# Side-chain changes in a nanobody against a MoaD/ThiS family protein

The surface this nanobody covers is a largely hydrophobic patch of β-strands, bordered by loops and a glycine-rich C-terminal tail. It belongs to the target, a MoaD/ThiS family protein from the TACK group of archaea.

Target: MVKIIALGFLTKYVGGSVIEVKLDSPKRVRDILDIPPEAQNRVIILVNNSPGTFDSIVDDDDTITIMPVIGGG

Starting binder: QVQLQESGGGLVQAGGSLRLSCKASGIILRDYVETWYRQAPGKERELVALIDSAGYTDTVDSVKGRFTISRDNVQNTVYLEMNNLKPEDTAVYYCNAFDLDTYKMYWGQGTQVTVSS

Predicted complex (target, then binder):
């Protein structure tokens, strides 16, 4: 299972704050997460607690963490 | 040279409170995303809370309502106030600062929190 941890507004795109997804094969983060393009530049992605991107490859036993970037203005 | 130094850990009874501190040198925490992580024996390191450069905060569901993250920009220090502590909160707690421009992360060495029943 790949574990997905989401904070803030991102929980609505993944269906909860912690979910697990079974993968049949390695996939890109973008192919696991259904985040609309307009929100993608406001997302910090970590893979196994290291910096990642929507193009990072993940497989079962990996953890994806997504955190919002909410700039002050 | 960047350094993050955690303090404030210790042994506390269940239901008690602790305040962890993470003082930074070599960076200005206001310009970073700070997070607290914890690692219990035999477990993977897990996210606990974050604060971004604008002061937005969030916590994971397991500690929501009990833990609060904050930052003092004058002291260049981030805090984790932990209330109503439970034995399952026992872990080494790590401070992290993340530079969104360079994707560089800085980690502290960790501070032990032990919650006895």
């Amino acid at each position: 299972m790949v574990k997905i941890i989401a904070l803030g507004f991102l929980t609505k795109y993944v269906g909860g704050s912690v979910i697990e997804v079974k993968l049949d094969s390695p996939k890109r983060v973008r192919d696991i997460l259904d985040i609309p393009p307009e929100a993608q530049n406001r997302v910090i992605i970590l893979v196994n607690n290291s910096p990642g991107t929507f193009d990072s490859i993940v497989d079962d036993d990996d953890t994806i963490t997504i955190m919002p970037v909410i700039g002050g203005g | 040279q960047v350094q993050l130094q955690e303090s404030g850990g210790g042994l506390v009874q269940a239901g008690g409170s602790l305040r962890l501190s993470c003082k930074a040198s070599g960076i200005i925490l206001r310009d970073y995303v700070e997070t607290w992580y914890r690692q219990a024996p035999g477990k993977e390191r897990e996210l606990v809370a974050l604060i971004d450069s604008a002061g937005y905060t969030d916590t994971v569901d397991s500690v929501k309502g009990r833990f609060t993250i904050s930052r003092d920009n004058v002291q260049n220090t981030v805090y984790l106030e932990m209330n109503n502590l439970k034995p399952e909160d026992t872990a080494v707690y790590y401070c992290n600062a993340f530079d969104l421009d360079t994707y560089k992360m800085y980690w502290g060495q960790g501070t032990q929190v032990t919650v006895s029943s």

The strands present target Leu7, Ile44, Leu46 and Met67, and the tail runs on from Pro68. Both chains are numbered sequentially, without an antibody numbering scheme. All structures and changes in binding here are predicted, not measured.

Each candidate makes substitutions in the binder and is compared with the reference, the best design so far.

## 1. Positions 58 and 103

With aspartate 58 to asparagine and tyrosine 103 to phenylalanine, predicted binding underperforms the reference. In the starting design, Asp58 in CDR2 hydrogen-bonds to the backbone of target Gly8, and Tyr103 in CDR3 rests on target Pro51. The variant cannot be placed reliably, so either the lost charge or the lost hydroxyl could be responsible.

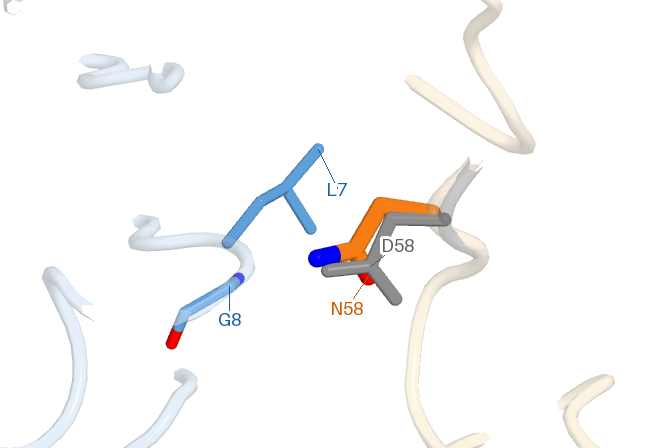
Aspartate 58 to asparagine, overlaid on the reference pose near target Leu7 and Gly8, with the old side chain gray, the new one orange and the target blue. Throughout, dashed lines are the polar contacts of just the one model drawn; the text follows the consensus of the predictions, so the two can differ.

## 2. Position 105

With methionine 105 to glutamine, the binder's hold is predicted to loosen. Met105 in CDR3 lies against target Leu46 and Pro51. Glutamine has a similar length but ends in a polar amide, which probably suits this nonpolar spot poorly. Its own contacts remain uncertain.

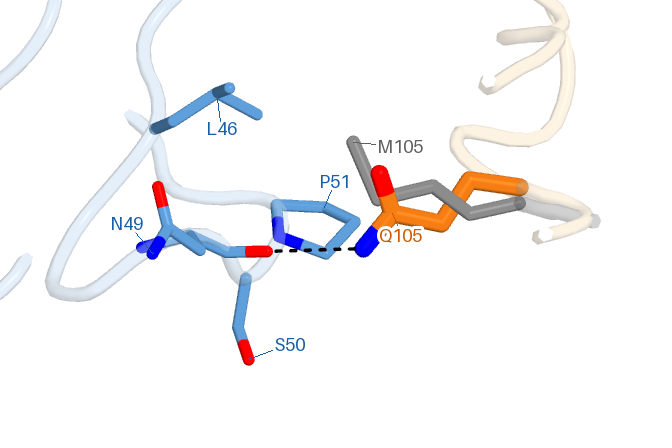
Methionine 105 to glutamine beside target Leu46 and Pro51.

## 3. Position 59

The threonine 59 to alanine variant performs on par with the reference in the prediction. Both side chains only graze target Leu7, suggesting that this CDR2 position contributes little. The reference stays unchanged.

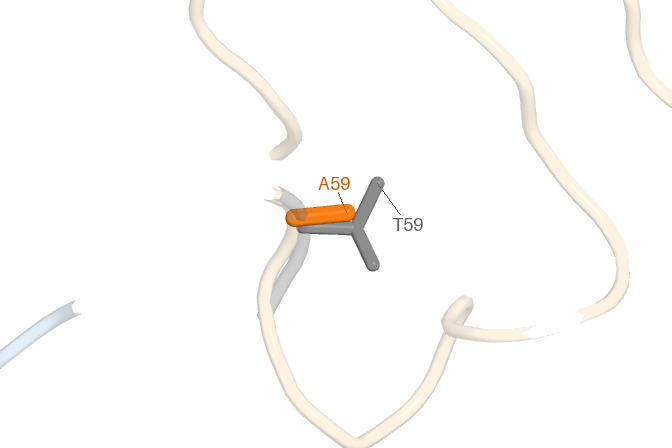
Threonine 59 to alanine, with no target residue close enough to draw.

## 4. Positions 56 and 105

In silico, tyrosine 56 to isoleucine with methionine 105 to tyrosine should lower affinity. The pair removes the CDR2 ring that covers target Pro68 and Ile70, and puts a rigid ring where flexible methionine meets target Leu46 and Pro51. No dependable pose emerges, and either change of shape could be the cause.

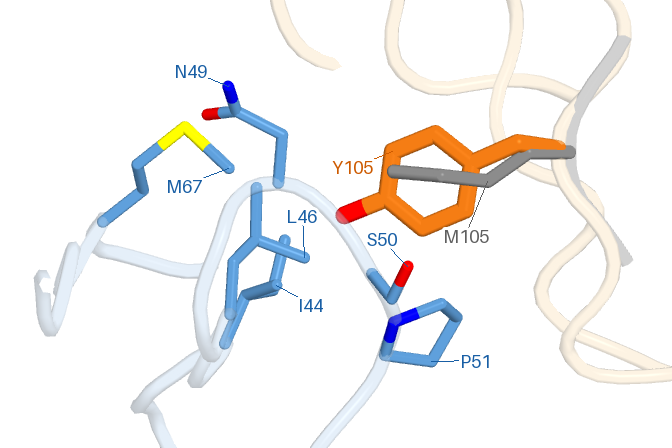
Methionine 105 to tyrosine, overlaid on the reference pose near target Leu46 and Pro51.

## 5. Positions 53 and 103

With serine 53 to methionine and tyrosine 103 to glutamine, computed affinity improves over the reference. Ser53 in CDR2 has no steady partner, whereas the longer methionine brushes target Gly71. Gln103 keeps the contact with target Pro51, so a ring seems unnecessary there. These small differences do not clearly explain the gain. Both substitutions enter the reference.

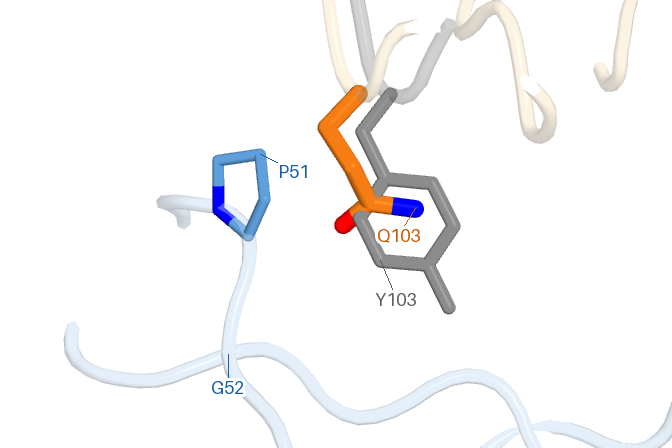
Tyrosine 103 to glutamine beside target Pro51 and Gly52.

## 6. Positions 56 and 58

With tyrosine 56 to tryptophan and aspartate 58 to leucine, predicted binding falls far below the reference. Asp58 now leans on target Leu7 as well as bonding to Gly8. Leucine cannot make that bond, and tryptophan may crowd target Pro68 and Ile70, but the modelled complex is too uncertain to tell.

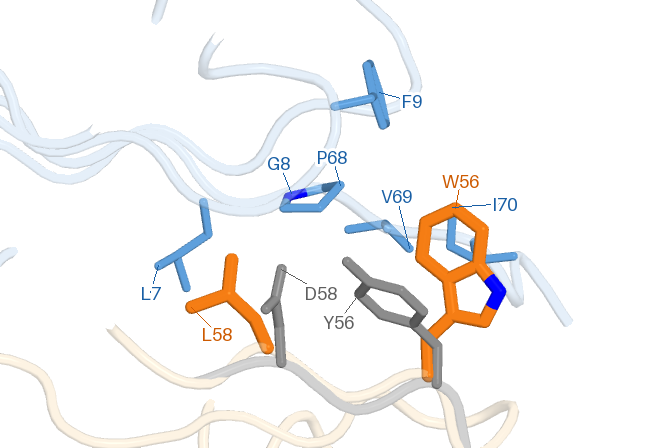
Tyrosine 56 to tryptophan and aspartate 58 to leucine, overlaid on the reference pose near target Gly8, Pro68 and Ile70.

## 7. Position 33

Once valine 33 to threonine is present, the binder's hold is expected to weaken. Val33 in CDR1 packs against target Ile44, which threonine only skims. The two have nearly the same shape, so trading a methyl for a hydroxyl probably costs hydrophobic contact.

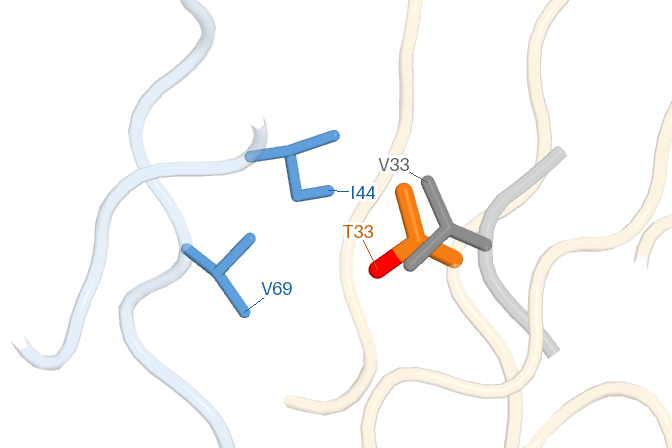
Valine 33 to threonine near target Ile44 and Val69.

## 8. Position 98

The phenylalanine 98 to methionine variant is predicted to perform about as well as the reference. Phe98 in CDR3 spans target Ile44 and Pro51, while methionine keeps only Ile44. A sizeable nonpolar side chain against Ile44 may be enough. Phenylalanine is retained.

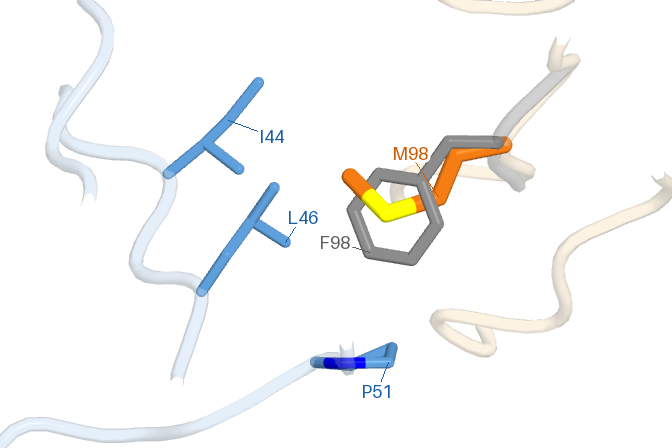
Phenylalanine 98 to methionine near target Ile44, Leu46 and Pro51.

## 9. Positions 50 and 58

In silico, leucine 50 to arginine with aspartate 58 to glutamate should lower affinity sharply. Leu50 in CDR2 sits on target Met67, where a charge would be costly to bury. Glutamate keeps aspartate's charge but may overshoot target Gly8. Without a trustworthy pose, both explanations are tentative.

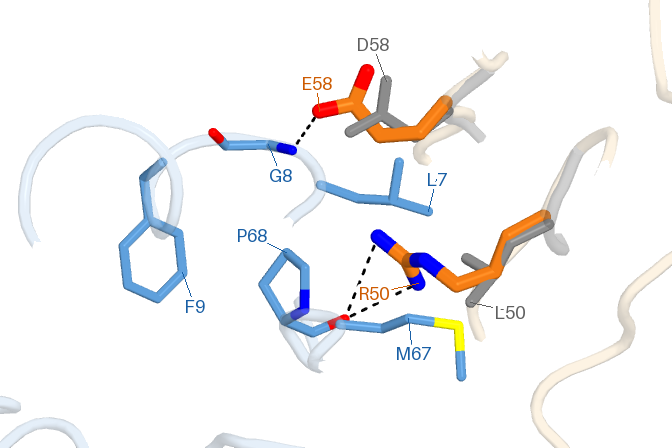
Leucine 50 to arginine and aspartate 58 to glutamate near target Leu7, Gly8 and Met67.

## 10. Positions 59 and 105

With threonine 59 to phenylalanine and methionine 105 to isoleucine, computed affinity declines, and the binder's placement is unclear. Isoleucine is hydrophobic, but its branched shape may fit target Leu46 and Pro51 less well than methionine does. The added bulk at position 59, near target Leu7, could also interfere.

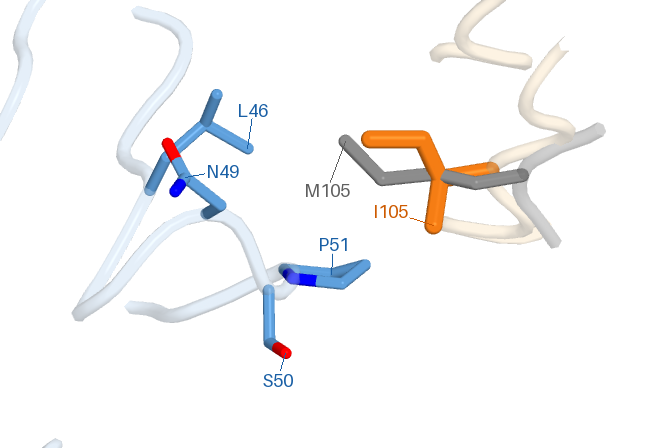
Methionine 105 to isoleucine beside target Leu46 and Pro51.

## 11. Positions 30 and 58

The variant with arginine 30 to serine and aspartate 58 to tyrosine badly underperforms the reference in predicted binding, and its position is unresolved. Arg30 in CDR1 has no lasting target contact. Suspicion therefore falls on replacing the small Gly8-binding carboxylate with a large ring, although that change is not isolated.

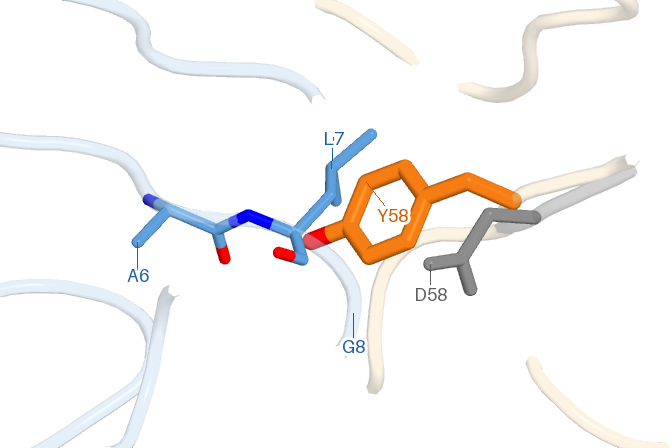
Aspartate 58 to tyrosine, overlaid on the reference pose near target Ala6, Leu7 and Gly8.

## 12. Positions 58 and 59

Given aspartate 58 to phenylalanine and threonine 59 to isoleucine, the binder's hold is predicted to loosen greatly. More nonpolar surface beside target Leu7 might seem attractive, but neither new side chain can hydrogen-bond to target Gly8. No reliable arrangement emerges to test that reading.

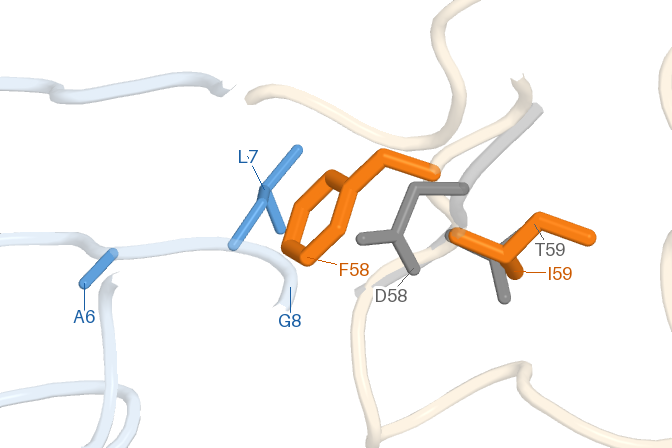
Aspartate 58 to phenylalanine and threonine 59 to isoleucine, overlaid on the reference pose near target Leu7 and Gly8.

## 13. Positions 52 and 58

The variant with aspartate 52 to glutamate and aspartate 58 to glycine performs far worse than the reference in the prediction. Asp52 in CDR2 hydrogen-bonds to the backbone of target Ile70 and Gly71. Lengthening it may spoil that geometry, while glycine removes the side chain serving target Gly8. The new contacts cannot be established.

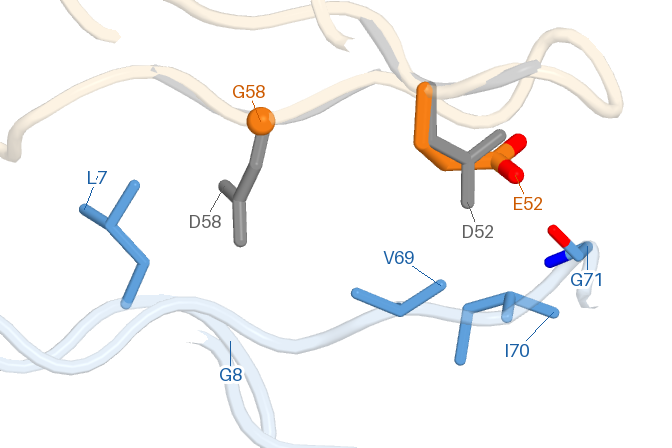
Aspartate 52 to glutamate and aspartate 58 to glycine, overlaid on the reference pose near target Gly8, Ile70 and Gly71.

## 14. Positions 56 and 98

In silico, tyrosine 56 to aspartate with phenylalanine 98 to valine should reduce affinity steeply. One ring leaves target Pro68 and Ile70, and the other leaves Ile44 and Pro51. The smaller replacements, one of them charged, probably cover these nonpolar surfaces poorly, though the pose is doubtful.

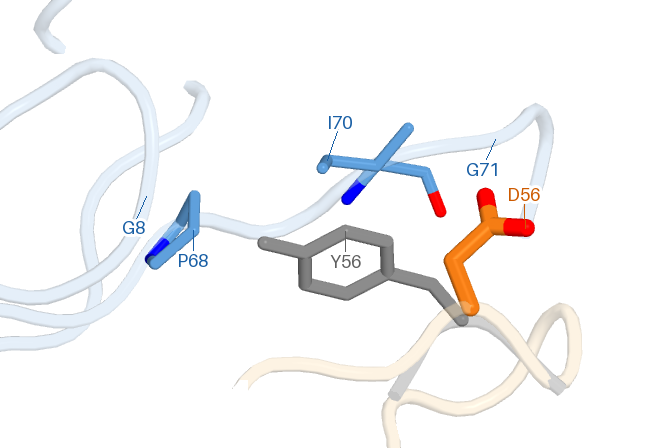
Tyrosine 56 to aspartate near target Pro68 and Ile70.

## 15. Positions 50 and 54

With leucine 50 to methionine and alanine 54 to serine, computed affinity rises above the reference. Met50 preserves the packing on target Met67. Ser54 in CDR2 stays against target Gly71 and adds a hydrogen bond to its backbone. That bond could help, but the two effects cannot be separated. Both substitutions are carried forward.

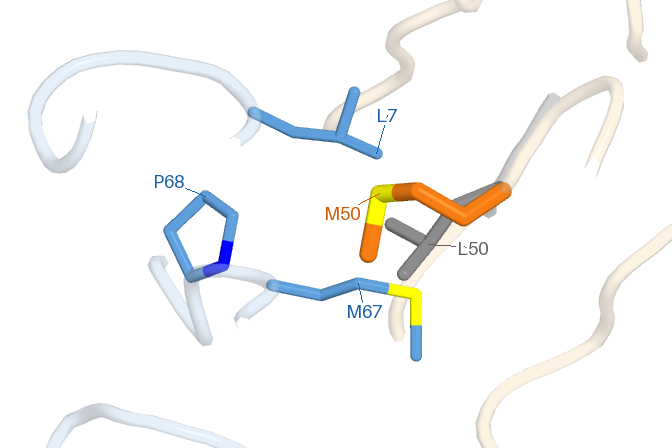
Leucine 50 to methionine near target Leu7, Met67 and Pro68.

## 16. Position 33

The valine 33 to tyrosine variant far outperforms the reference in predicted binding. Valine reaches only target Ile44, whereas tyrosine also packs against Met67 and Pro68 and hydrogen-bonds to the Pro68 backbone. Unlike threonine, it apparently supplies both a broad nonpolar face and a hydroxyl long enough in reach to find a partner.

The gain comes despite losses elsewhere: binder Met50 leaves target Met67, Tyr56 leaves Pro68, and Asp58 leaves Leu7. This candidate becomes the reference.

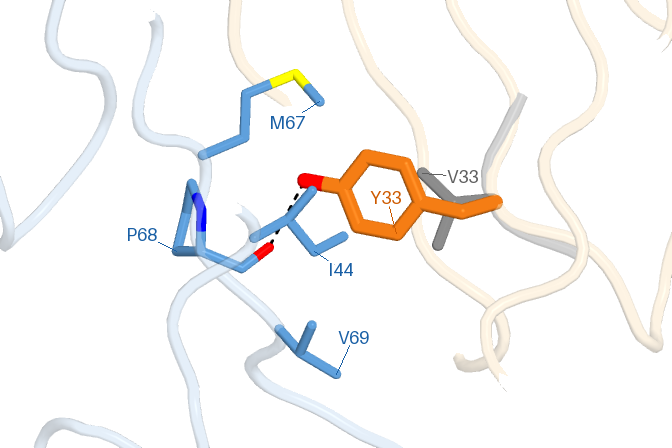
Valine 33 to tyrosine among target Ile44, Met67 and Pro68.

## 17. Positions 54 and 105

With serine 54 to alanine and methionine 105 to glutamine, the binder's hold is expected to slacken markedly. Ser54 now simply packs against target Gly71, as alanine also does. Gln105 keeps target Pro51 but loses Leu46. Together with candidate 2, this points to position 105 as a likely source of the drop.

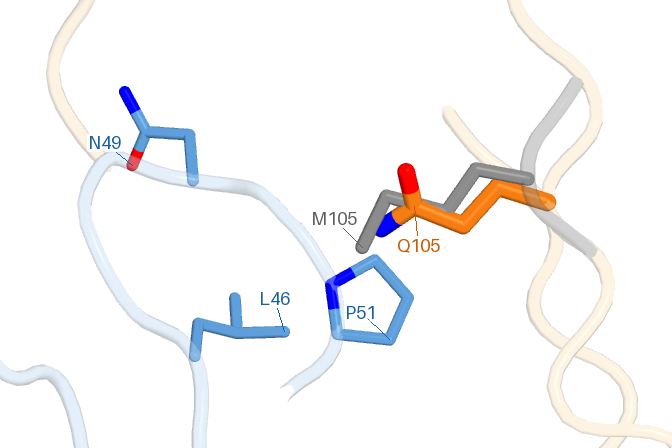
Methionine 105 to glutamine near target Leu46, Asn49 and Pro51.

## 18. Positions 52 and 105

The variant with aspartate 52 to tyrosine and methionine 105 to tryptophan is predicted to perform much worse than the reference. Large rings replace the carboxylate holding target Ile70 and Gly71 and the slender chain on Leu46 and Pro51. Either may fit poorly, and no convincing complex is modelled.

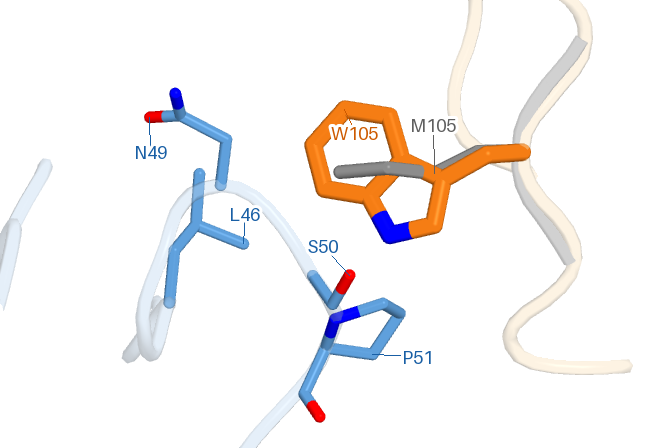
Methionine 105 to tryptophan, overlaid on the reference pose near target Leu46 and Pro51.

## The best design

Candidate 16 is the best overall, carrying Tyr33, Met50, Met53, Ser54 and Gln103. It is predicted to bind far better than the starting design, with a confidently modelled interface.

Final binder: QVQLQESGGGLVQAGGSLRLSCKASGIILRDYYETWYRQAPGKERELVAMIDMSGYTDTVDSVKGRFTISRDNVQNTVYLEMNNLKPEDTAVYYCNAFDLDTQKMYWGQGTQVTVSS

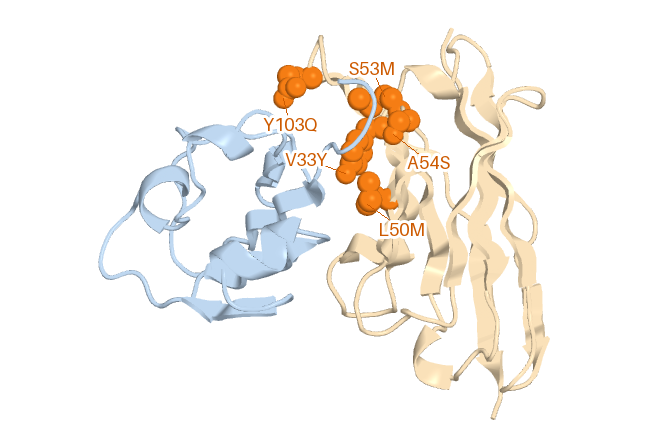
The final complex, with the target pale blue, the binder pale orange and side chains that differ from the start as orange spheres.

## What this target wants

At the center, the predictions favor tyrosine at binder position 33, covering target Ile44, Met67 and Pro68 and bonding to the backbone. Around it they favor nonpolar packing: phenylalanine or methionine at 98 on target Ile44, methionine at 105 on Leu46 and Pro51, and tyrosine at 56 on Ile70. Binder Leu47, Leu100, Thr35 and Tyr37 add packing but are never varied, nor are Arg45 and Asp61, which hydrogen-bond to target Asn49 and Ser17.

At the edges, they favor short carboxylates against exposed backbone: binder Asp52 for target Ile70 and Gly71, and Asp58 for Gly8. Every candidate replacing either fares worse, although always with a second substitution present. Position 59 accepts alanine, and glutamine at 103 and the changes at 50, 53 and 54 have support only as pairs.

The predictions argue most directly against threonine at 33 and glutamine at 105, both polar groups facing nonpolar surface. Less directly, they discourage a charge at 50 or 56, a small side chain at 98, and branched or aromatic residues at 105.